Client: My target is a DUF1902 domain-containing protein from Cyanophyceae: MERVVKNVSMVNPHRYKVEAFWDQDAEVWIAQSEDVAGLVTESPTLEELTLKLKQMIPELLVANHLITPNTRQSITFELTTRREEYISVA

My starting design is a nanobody: QLQLVESGGGLVQAGGSMRLSCAASGSISDDVMGWHRQAPGKQRELVAAILGRGTSYDDSVKGRFTISRDNTKNTVYLQMNSLKVEDTAVYYCARGDPIGNLQWYWGQGTQVTVSS

Here is the predicted structure of the unmutated complex.
Amino acid sequence: MERVVKNVSMVNPHRYKVEAFWDQDAEVWIAQSEDVAGLVTESPTLEELTLKLKQMIPELLVANHLITPNTRQSITFELTTRREEYISVA
Amino acid sequence: QLQLVESGGGLVQAGGSMRLSCAASGSISDDVMGWHRQAPGKQRELVAAILGRGTSYDDSVKGRFTISRDNTKNTVYLQMNSLKVEDTAVYYCARGDPIGNLQWYWGQGTQVTVSS
Repeated sequence: MERVVKNVSMVNPHRYKVEAFWDQDAEVWIAQSEDVAGLVTESPTLEELTLKLKQMIPELLVANHLITPNTRQSITFELTTRREEYISVA
Repeated sequence: QLQLVESGGGLVQAGGSMRLSCAASGSISDDVMGWHRQAPGKQRELVAAILGRGTSYDDSVKGRFTISRDNTKNTVYLQMNSLKVEDTAVYYCARGDPIGNLQWYWGQGTQVTVSS
């Protein structure tokens, strides 16, 4: 019996939502995800963060048994960012 | 040689609450820290992870468990509310690889038993 693994929906497959926020005290972007269990990481720039996420997301999905390794699958993620800054007007 | 010591486990009735603590022998402020659990006959699984103010939870515990840390005490906490019999496991504190890989360094574990 072949087990069916639903890695892909018929509409917008494999879109994983990732959010990042600027941590003012640590001076890094912190990324987390409701869609990828175990995803929490940081980087000083969004460019470096994006590269890191490209590596981490497939590894976490394999570790979570949601995809199999080496299965030539296409995965997308959506990164949204939030940064709050304080401006003193004197 | 960072050491991790878990405490706070024990017996609790379903629907109850319990807080686990993990004391680290050194600074954890820059580290990914987490809680994992292993039920009898099952593989160890991630429960929650924290880095800075960022957190991640397994779907089975969302809304019931909260990971937190106190960097001045080098301590990580897991607040567990609305406990279920299925939450019965050995809970391990863990420190993640600084690069963000999935390699974890484990504490010795603390038993949590949820009775109906």

How does it sit on the target?

Consultant: The structures and outcomes here are all computed predictions about the interface, not measurements. Numbering runs sequentially along each chain, without an antibody scheme.

CDR2 makes most of the contacts. Its L51 rests on target V40, T41 and E42, and R53 lies against target F21. T55 forms a backbone hydrogen bond with target Q32, while S56 bonds to the target's loop backbone at G38 and L39. Framework K62 reaches the backbone of target E34, and CDR3's L102 leans on a target helix at E59 and L60. This is our first reference, and any design that beats the reference replaces it.

Client: Would ordering L51R give me a better binder than I have now?

Consultant: No, a far worse one is predicted. Leucine fits against target V40, T41 and E42, whereas the arginine design has no reliable pose. A long, charged side chain probably suits that patch poorly.

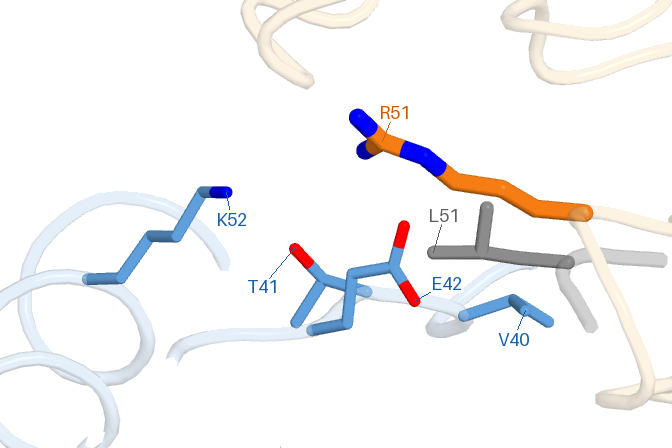
L51R beside target V40, T41, E42 and K52, with the old side chain gray, the new one orange and target residues blue. Only one of the repeated predictions is pictured each time, with dashes for its possible hydrogen bonds; only those that persist from model to model count as bonds in the text.

Client: Does G100N reduce binding to the target?

Consultant: No, it increases predicted binding, and this design becomes the reference. The CDR3 glycine only grazes target M56, and asparagine makes no lasting contact, so the contacts don't explain the gain.

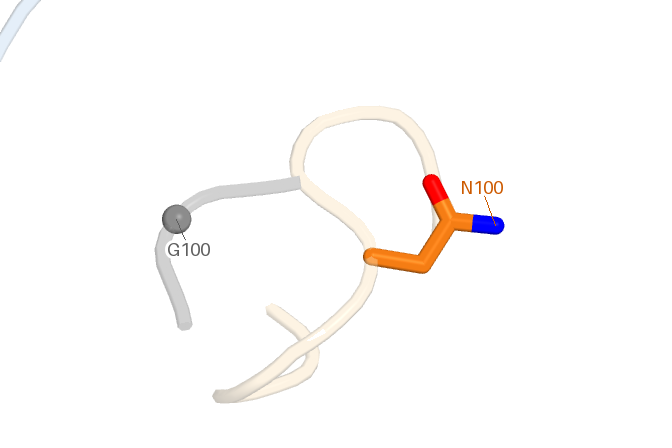
G100N, with the old binder laid onto the new pose and no target residue close enough to draw.

Client: In which direction does G54I push binding?

Consultant: Steeply downward, in the prediction. This CDR2 glycine lightly brushes target F21, I30, Q32 and V40. With isoleucine the binder cannot be placed confidently, which suggests there is little room for a side chain.

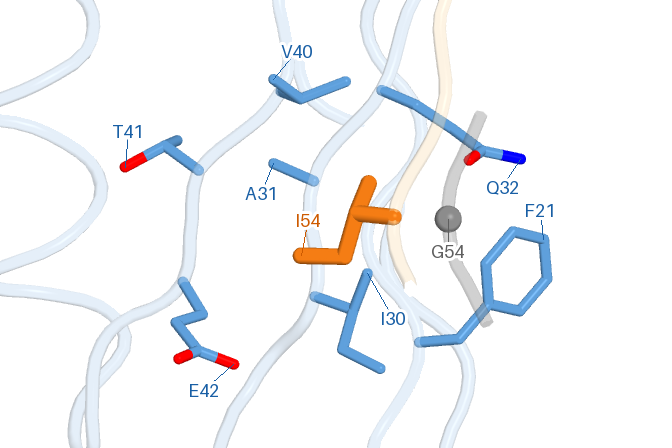
G54I with target F21, I30, Q32 and V40.

Client: Is L51Y an upgrade or a downgrade?

Consultant: A large predicted downgrade. Leucine's packing on target V40, T41 and E42 gives way to an uncertain pose. Tyrosine also offers nonpolar surface, but its broad, rigid ring may not fit.

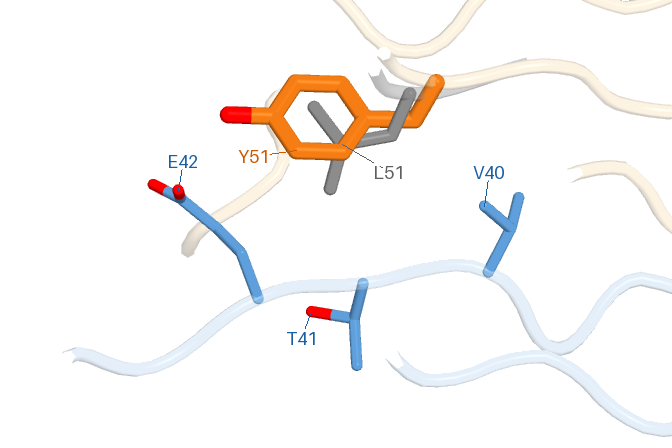
L51Y with target V40, T41 and E42.

Client: Does S56Y weaken or strengthen binding?

Consultant: It weakens predicted binding. Serine sits against target G38 and hydrogen-bonds to its backbone, while tyrosine leaves the pose in doubt. Its hydroxyl is probably held too far out to do the same job.

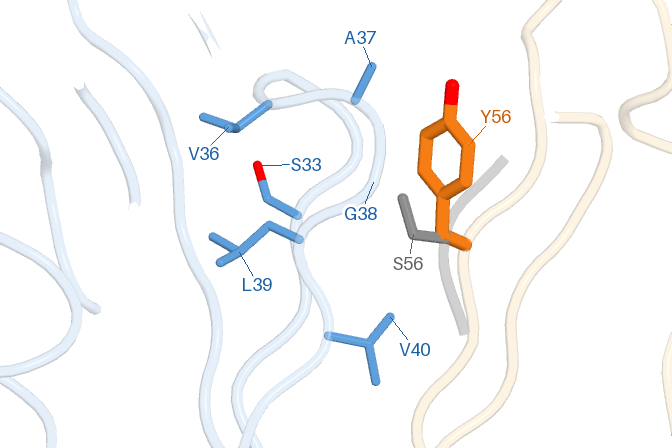
S56Y with target A37, G38, L39 and V40.

Client: How does R53I stack up against the reference?

Consultant: Far behind on computed binding. In this reference, arginine lies on target F21 and forms a salt bridge with target D23. Isoleucine yields no dependable pose, perhaps because it lacks both the reach and the charge.

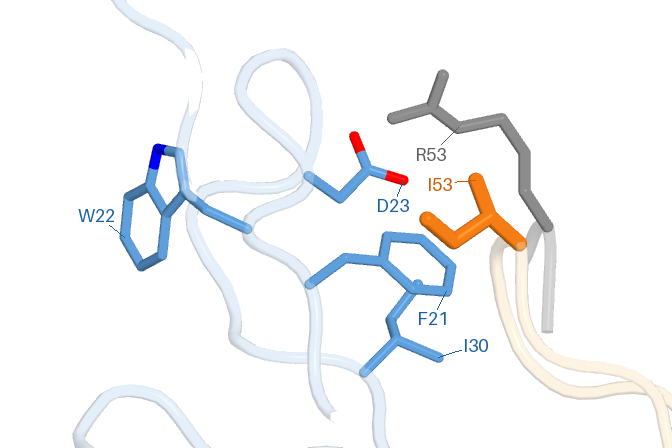
R53I laid onto the earlier design's pose, with target F21, W22, D23 and I30.

Client: Would T55S give me a better binder?

Consultant: No, an equivalent one is expected, so the reference keeps threonine. Both residues make the backbone hydrogen bond with target Q32, so threonine's extra methyl group seems to matter little.

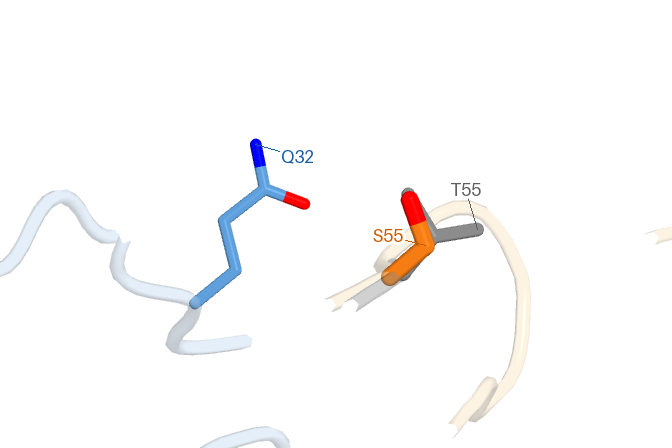
T55S with target Q32.

Client: Does G54N reduce binding?

Consultant: Yes, predicted binding drops sharply. Glycine's close approach to target F21, I30, Q32 and V40 is replaced by an unreliable pose. A polar and a nonpolar side chain both fail here, which points to lack of space.

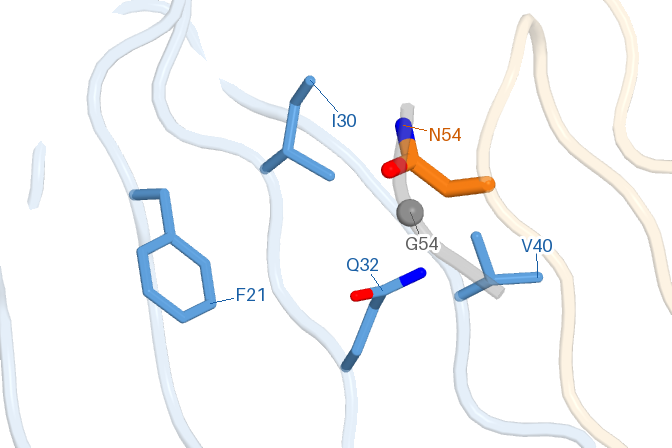
G54N with target F21, I30, Q32 and V40.

Client: Which way do S56T, I99D and N101R together push binding?

Consultant: Upward, as modelled, making this the new reference. T56 keeps the bond to target G38 and extends its packing to L39 and V40. In CDR3, I99 has no steady partner, but D99 forms a salt bridge with target K52.

R101 stays against target M56 and trades asparagine's hydrogen bond with target E59 for bonds to the backbone of G38 and V40. Binder P98 gains a backbone bond to target T41, while binder L46 loses touch with target G38. This design alone cannot show which mutation helps.

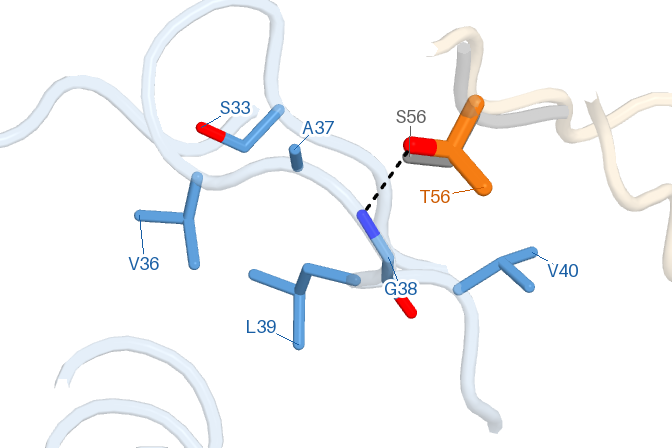
S56T with target G38, L39 and V40.

Client: Is changing back with R101N an upgrade or a downgrade?

Consultant: A predicted upgrade, and the new reference. Asparagine gives up arginine's bond to target G38, keeps the one to the V40 backbone, and nestles against M56 and L60. Binder L102 also gains contact with target L60 and A63, so the shorter residue may let CDR3 settle against the helix. The previous gain therefore seems to come from S56T, I99D or both.

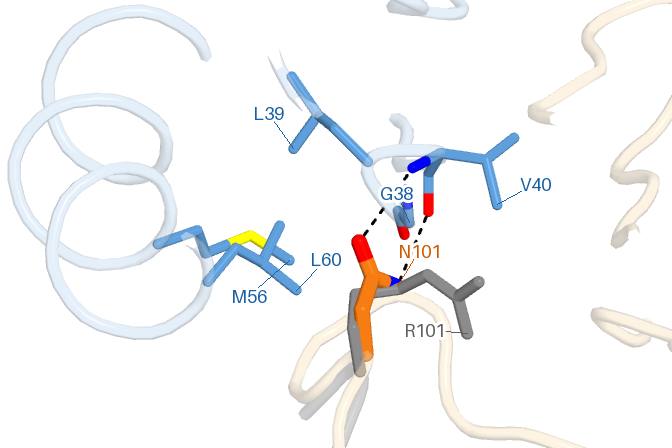
R101N with target G38, V40, M56 and L60.

Client: Does D30R weaken or strengthen binding?

Consultant: Neither; predicted binding is steady, and the reference keeps D30. This CDR1 aspartate has no stable contact, and arginine merely skims target A26. The position is probably too peripheral for its charge to matter.

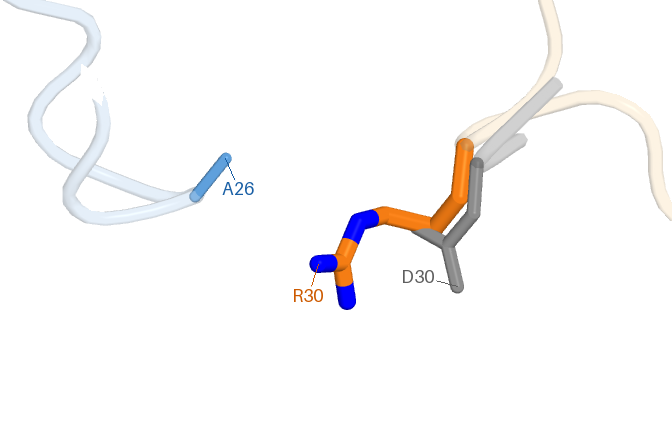
D30R with target A26.

Client: How does a design with L51S, N100R and N101E compare with the reference?

Consultant: It is predicted to fall far behind, with no trustworthy pose. The mutations replace leucine's packing on target V40, T41 and E42, N100's faint touch on target M56, and N101's contacts with target V40, M56 and L60. Losing leucine is a plausible cause, but the effects cannot be separated.

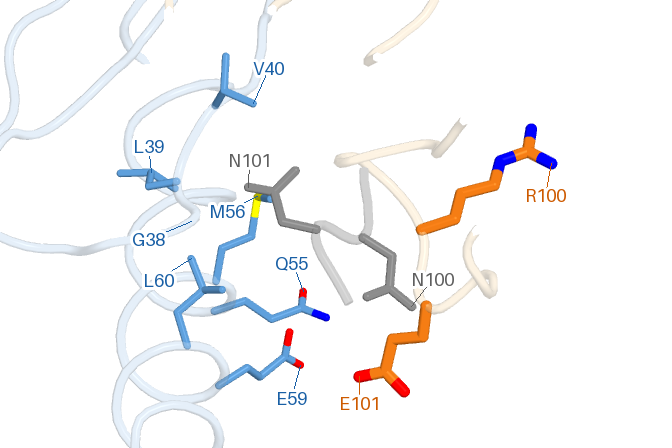
N101E and N100R laid onto the earlier design's pose, with target V40, M56, E59 and L60.

Client: Would ordering G54F, T55S and N101Y together get me a better binder?

Consultant: No, a much worse one is expected, and its pose is unresolved. T55S is neutral alone in an earlier reference, so suspicion falls on the rings. Phenylalanine may crowd the gap by target F21 and I30, and tyrosine may not fit where asparagine bonds to target V40.

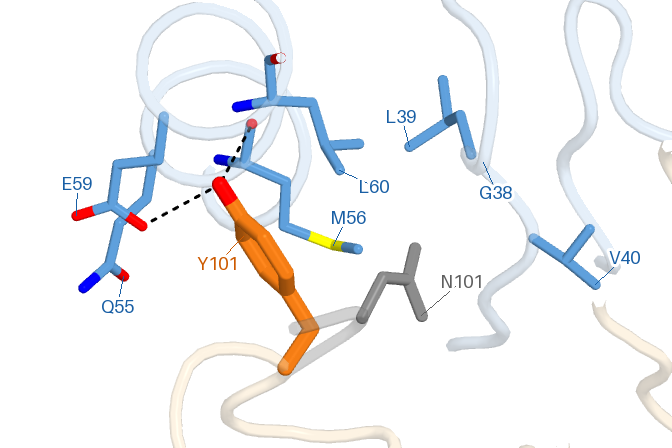
N101Y with target V40, M56, E59 and L60.

Client: Does L51T reduce binding?

Consultant: Yes, greatly, according to the prediction, and no convincing pose remains. Threonine is shorter and more polar than leucine, so it probably cannot cover target V40, T41 and E42 in the same way.

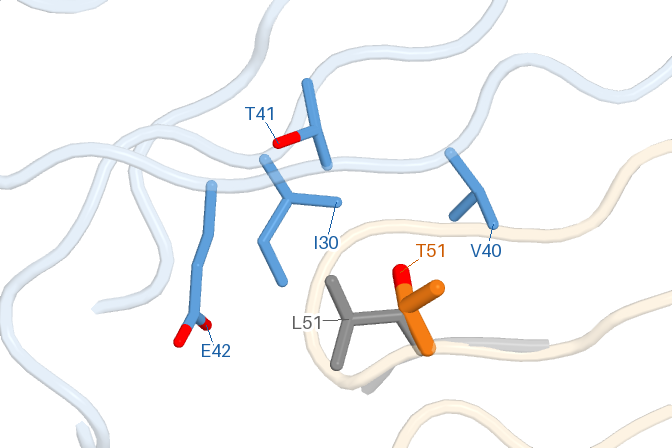
L51T laid onto the earlier design's pose, with target I30, V40, T41 and E42.

Client: In which direction does L102V move binding?

Consultant: Far downward, as computed. Leucine lies along the target helix at E59, L60 and A63, while valine holds no steady contact. Both are hydrophobic, so valine's shorter reach is the likely problem.

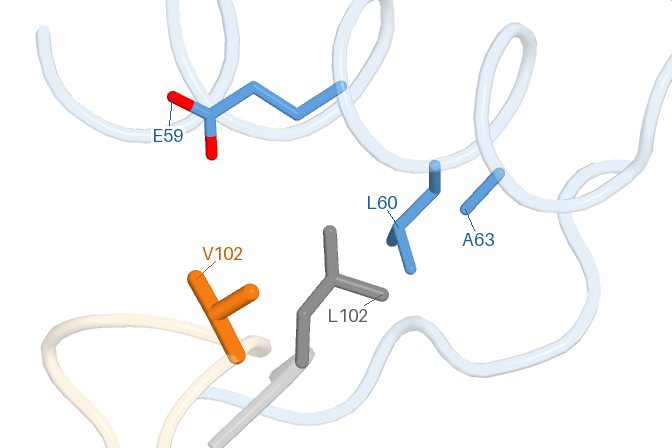
L102V with target E59, L60 and A63.

Client: Is combining D99G, N100G and N101A an upgrade or a downgrade?

Consultant: A large predicted downgrade. The salt bridge to target K52 fades to a slight touch, and G100 only grazes target T41 and M56. A101 loses asparagine's contacts with target V40, M56 and L60, and binder L102 slips off target A63. Two glycines may also loosen the loop, though no single mutation can be blamed.

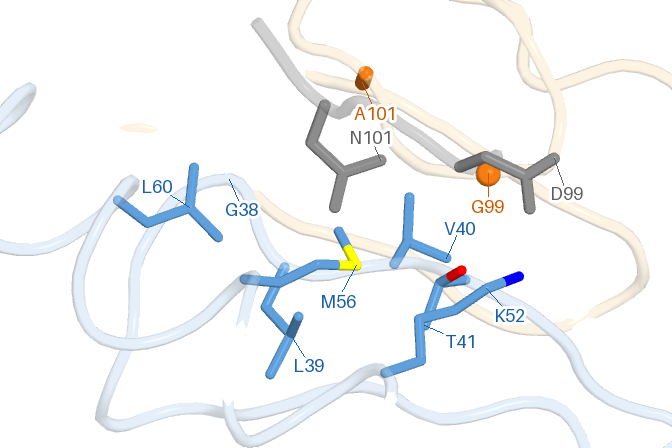
N101A and D99G with target V40, K52, M56 and L60.

Client: Does L51N weaken or strengthen binding?

Consultant: It severely weakens modelled binding and leaves the pose uncertain. Asparagine is roughly leucine's shape but polar, which suggests that packing on target V40, T41 and E42 needs a nonpolar surface as well as a suitable size.

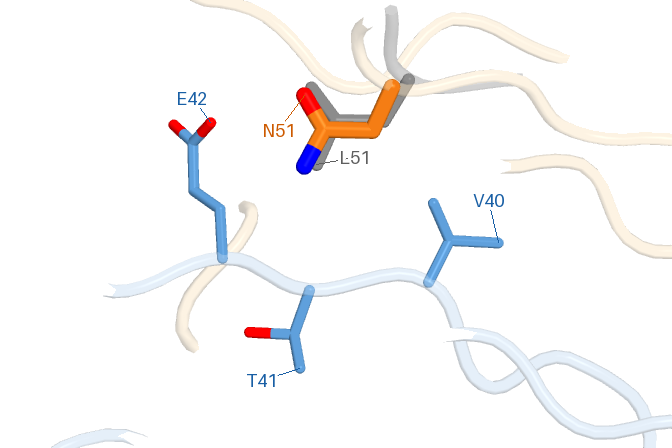
L51N with target V40, T41 and E42.

Client: How does L102Y stack up against the reference?

Consultant: Behind it on predicted binding. Tyrosine leaves leucine's site on target E59, L60 and A63 to lie on M56 and bond to the backbone of G38 and V40. Binder T56 gains a bond to the target's L39 backbone, but binder N101 loses target V40 and M56, and P98 loses its bond to target T41. The ring appears to displace N101 from its partners.

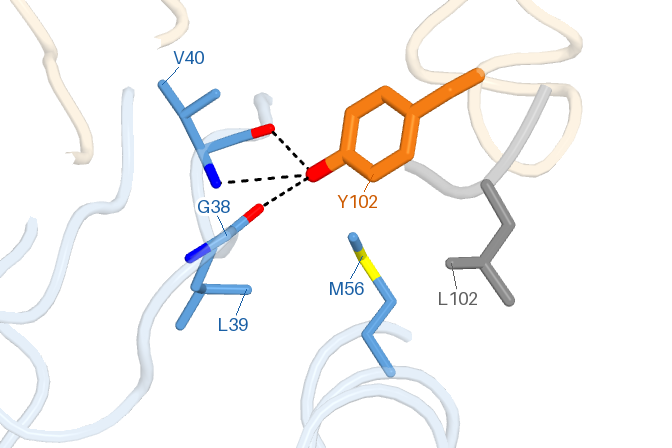
L102Y with target G38, L39, V40 and M56, the old binder laid onto the new pose.

Client: Would L51P, R53T and T56L together give me a better binder?

Consultant: No, a far worse one is predicted, with no credible pose. Proline may distort CDR2 where leucine meets target V40, T41 and E42. T53 has less reach toward target F21, and L56 has no hydroxyl to offer the target's G38 backbone. Any of these could contribute.

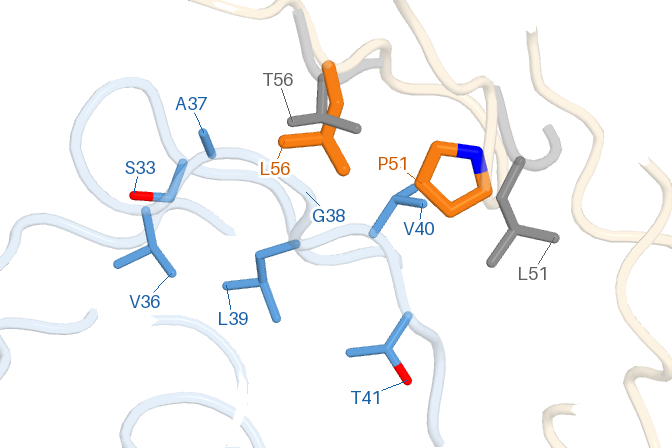
T56L and L51P laid onto the earlier design's pose, with target G38, L39, V40 and T41.

Client: Which design comes out best overall?

Consultant: The one carrying S56T, I99D and G100N, which is predicted to bind far better than the start: QLQLVESGGGLVQAGGSMRLSCAASGSISDDVMGWHRQAPGKQRELVAAILGRGTTYDDSVKGRFTISRDNTKNTVYLQMNSLKVEDTAVYYCARGDPDNNLQWYWGQGTQVTVSS

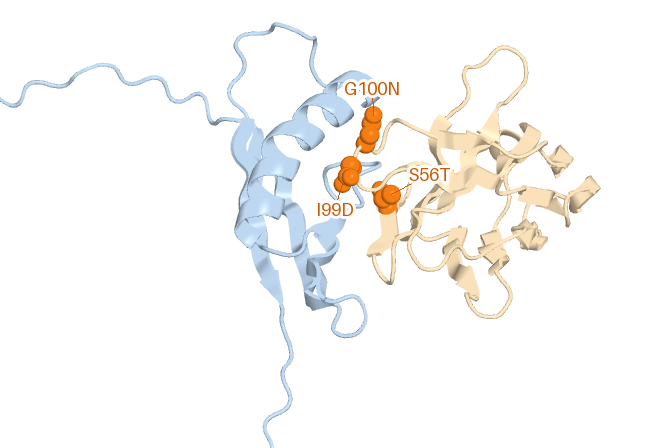
The final complex, with the target pale blue, the binder pale orange and the side chains changed by S56T, I99D and G100N as orange spheres.

Client: What does this target want from a binder?

Consultant: The predictions favor a close fit around the target's G38 to E42 stretch, with CDR2 extending over the strands and CDR3 onto the helix. In CDR2, they favor leucine at 51 against target V40, T41 and E42, arginine at 53 on target F21, and glycine at 54, where space looks tight. Position 56 suits a small hydroxyl side chain that can bond to the target's G38 backbone.

In CDR3, they favor aspartate at 99 opposite target K52, although its benefit is only seen together with S56T. Asparagine beats glycine at 100 without a clear contact to explain it. A compact amide at 101 bonds to the target's V40 backbone, and leucine at 102 reaches target E59, L60 and A63.

Binder positions 30 and 55 tolerate the mutations tried. The predictions argue against polar, charged or aromatic replacements at 51, a side chain at 54, shortening 53, bulk at 56, stripping 99 to 101 of their polar groups, and a shorter or aromatic residue at 102.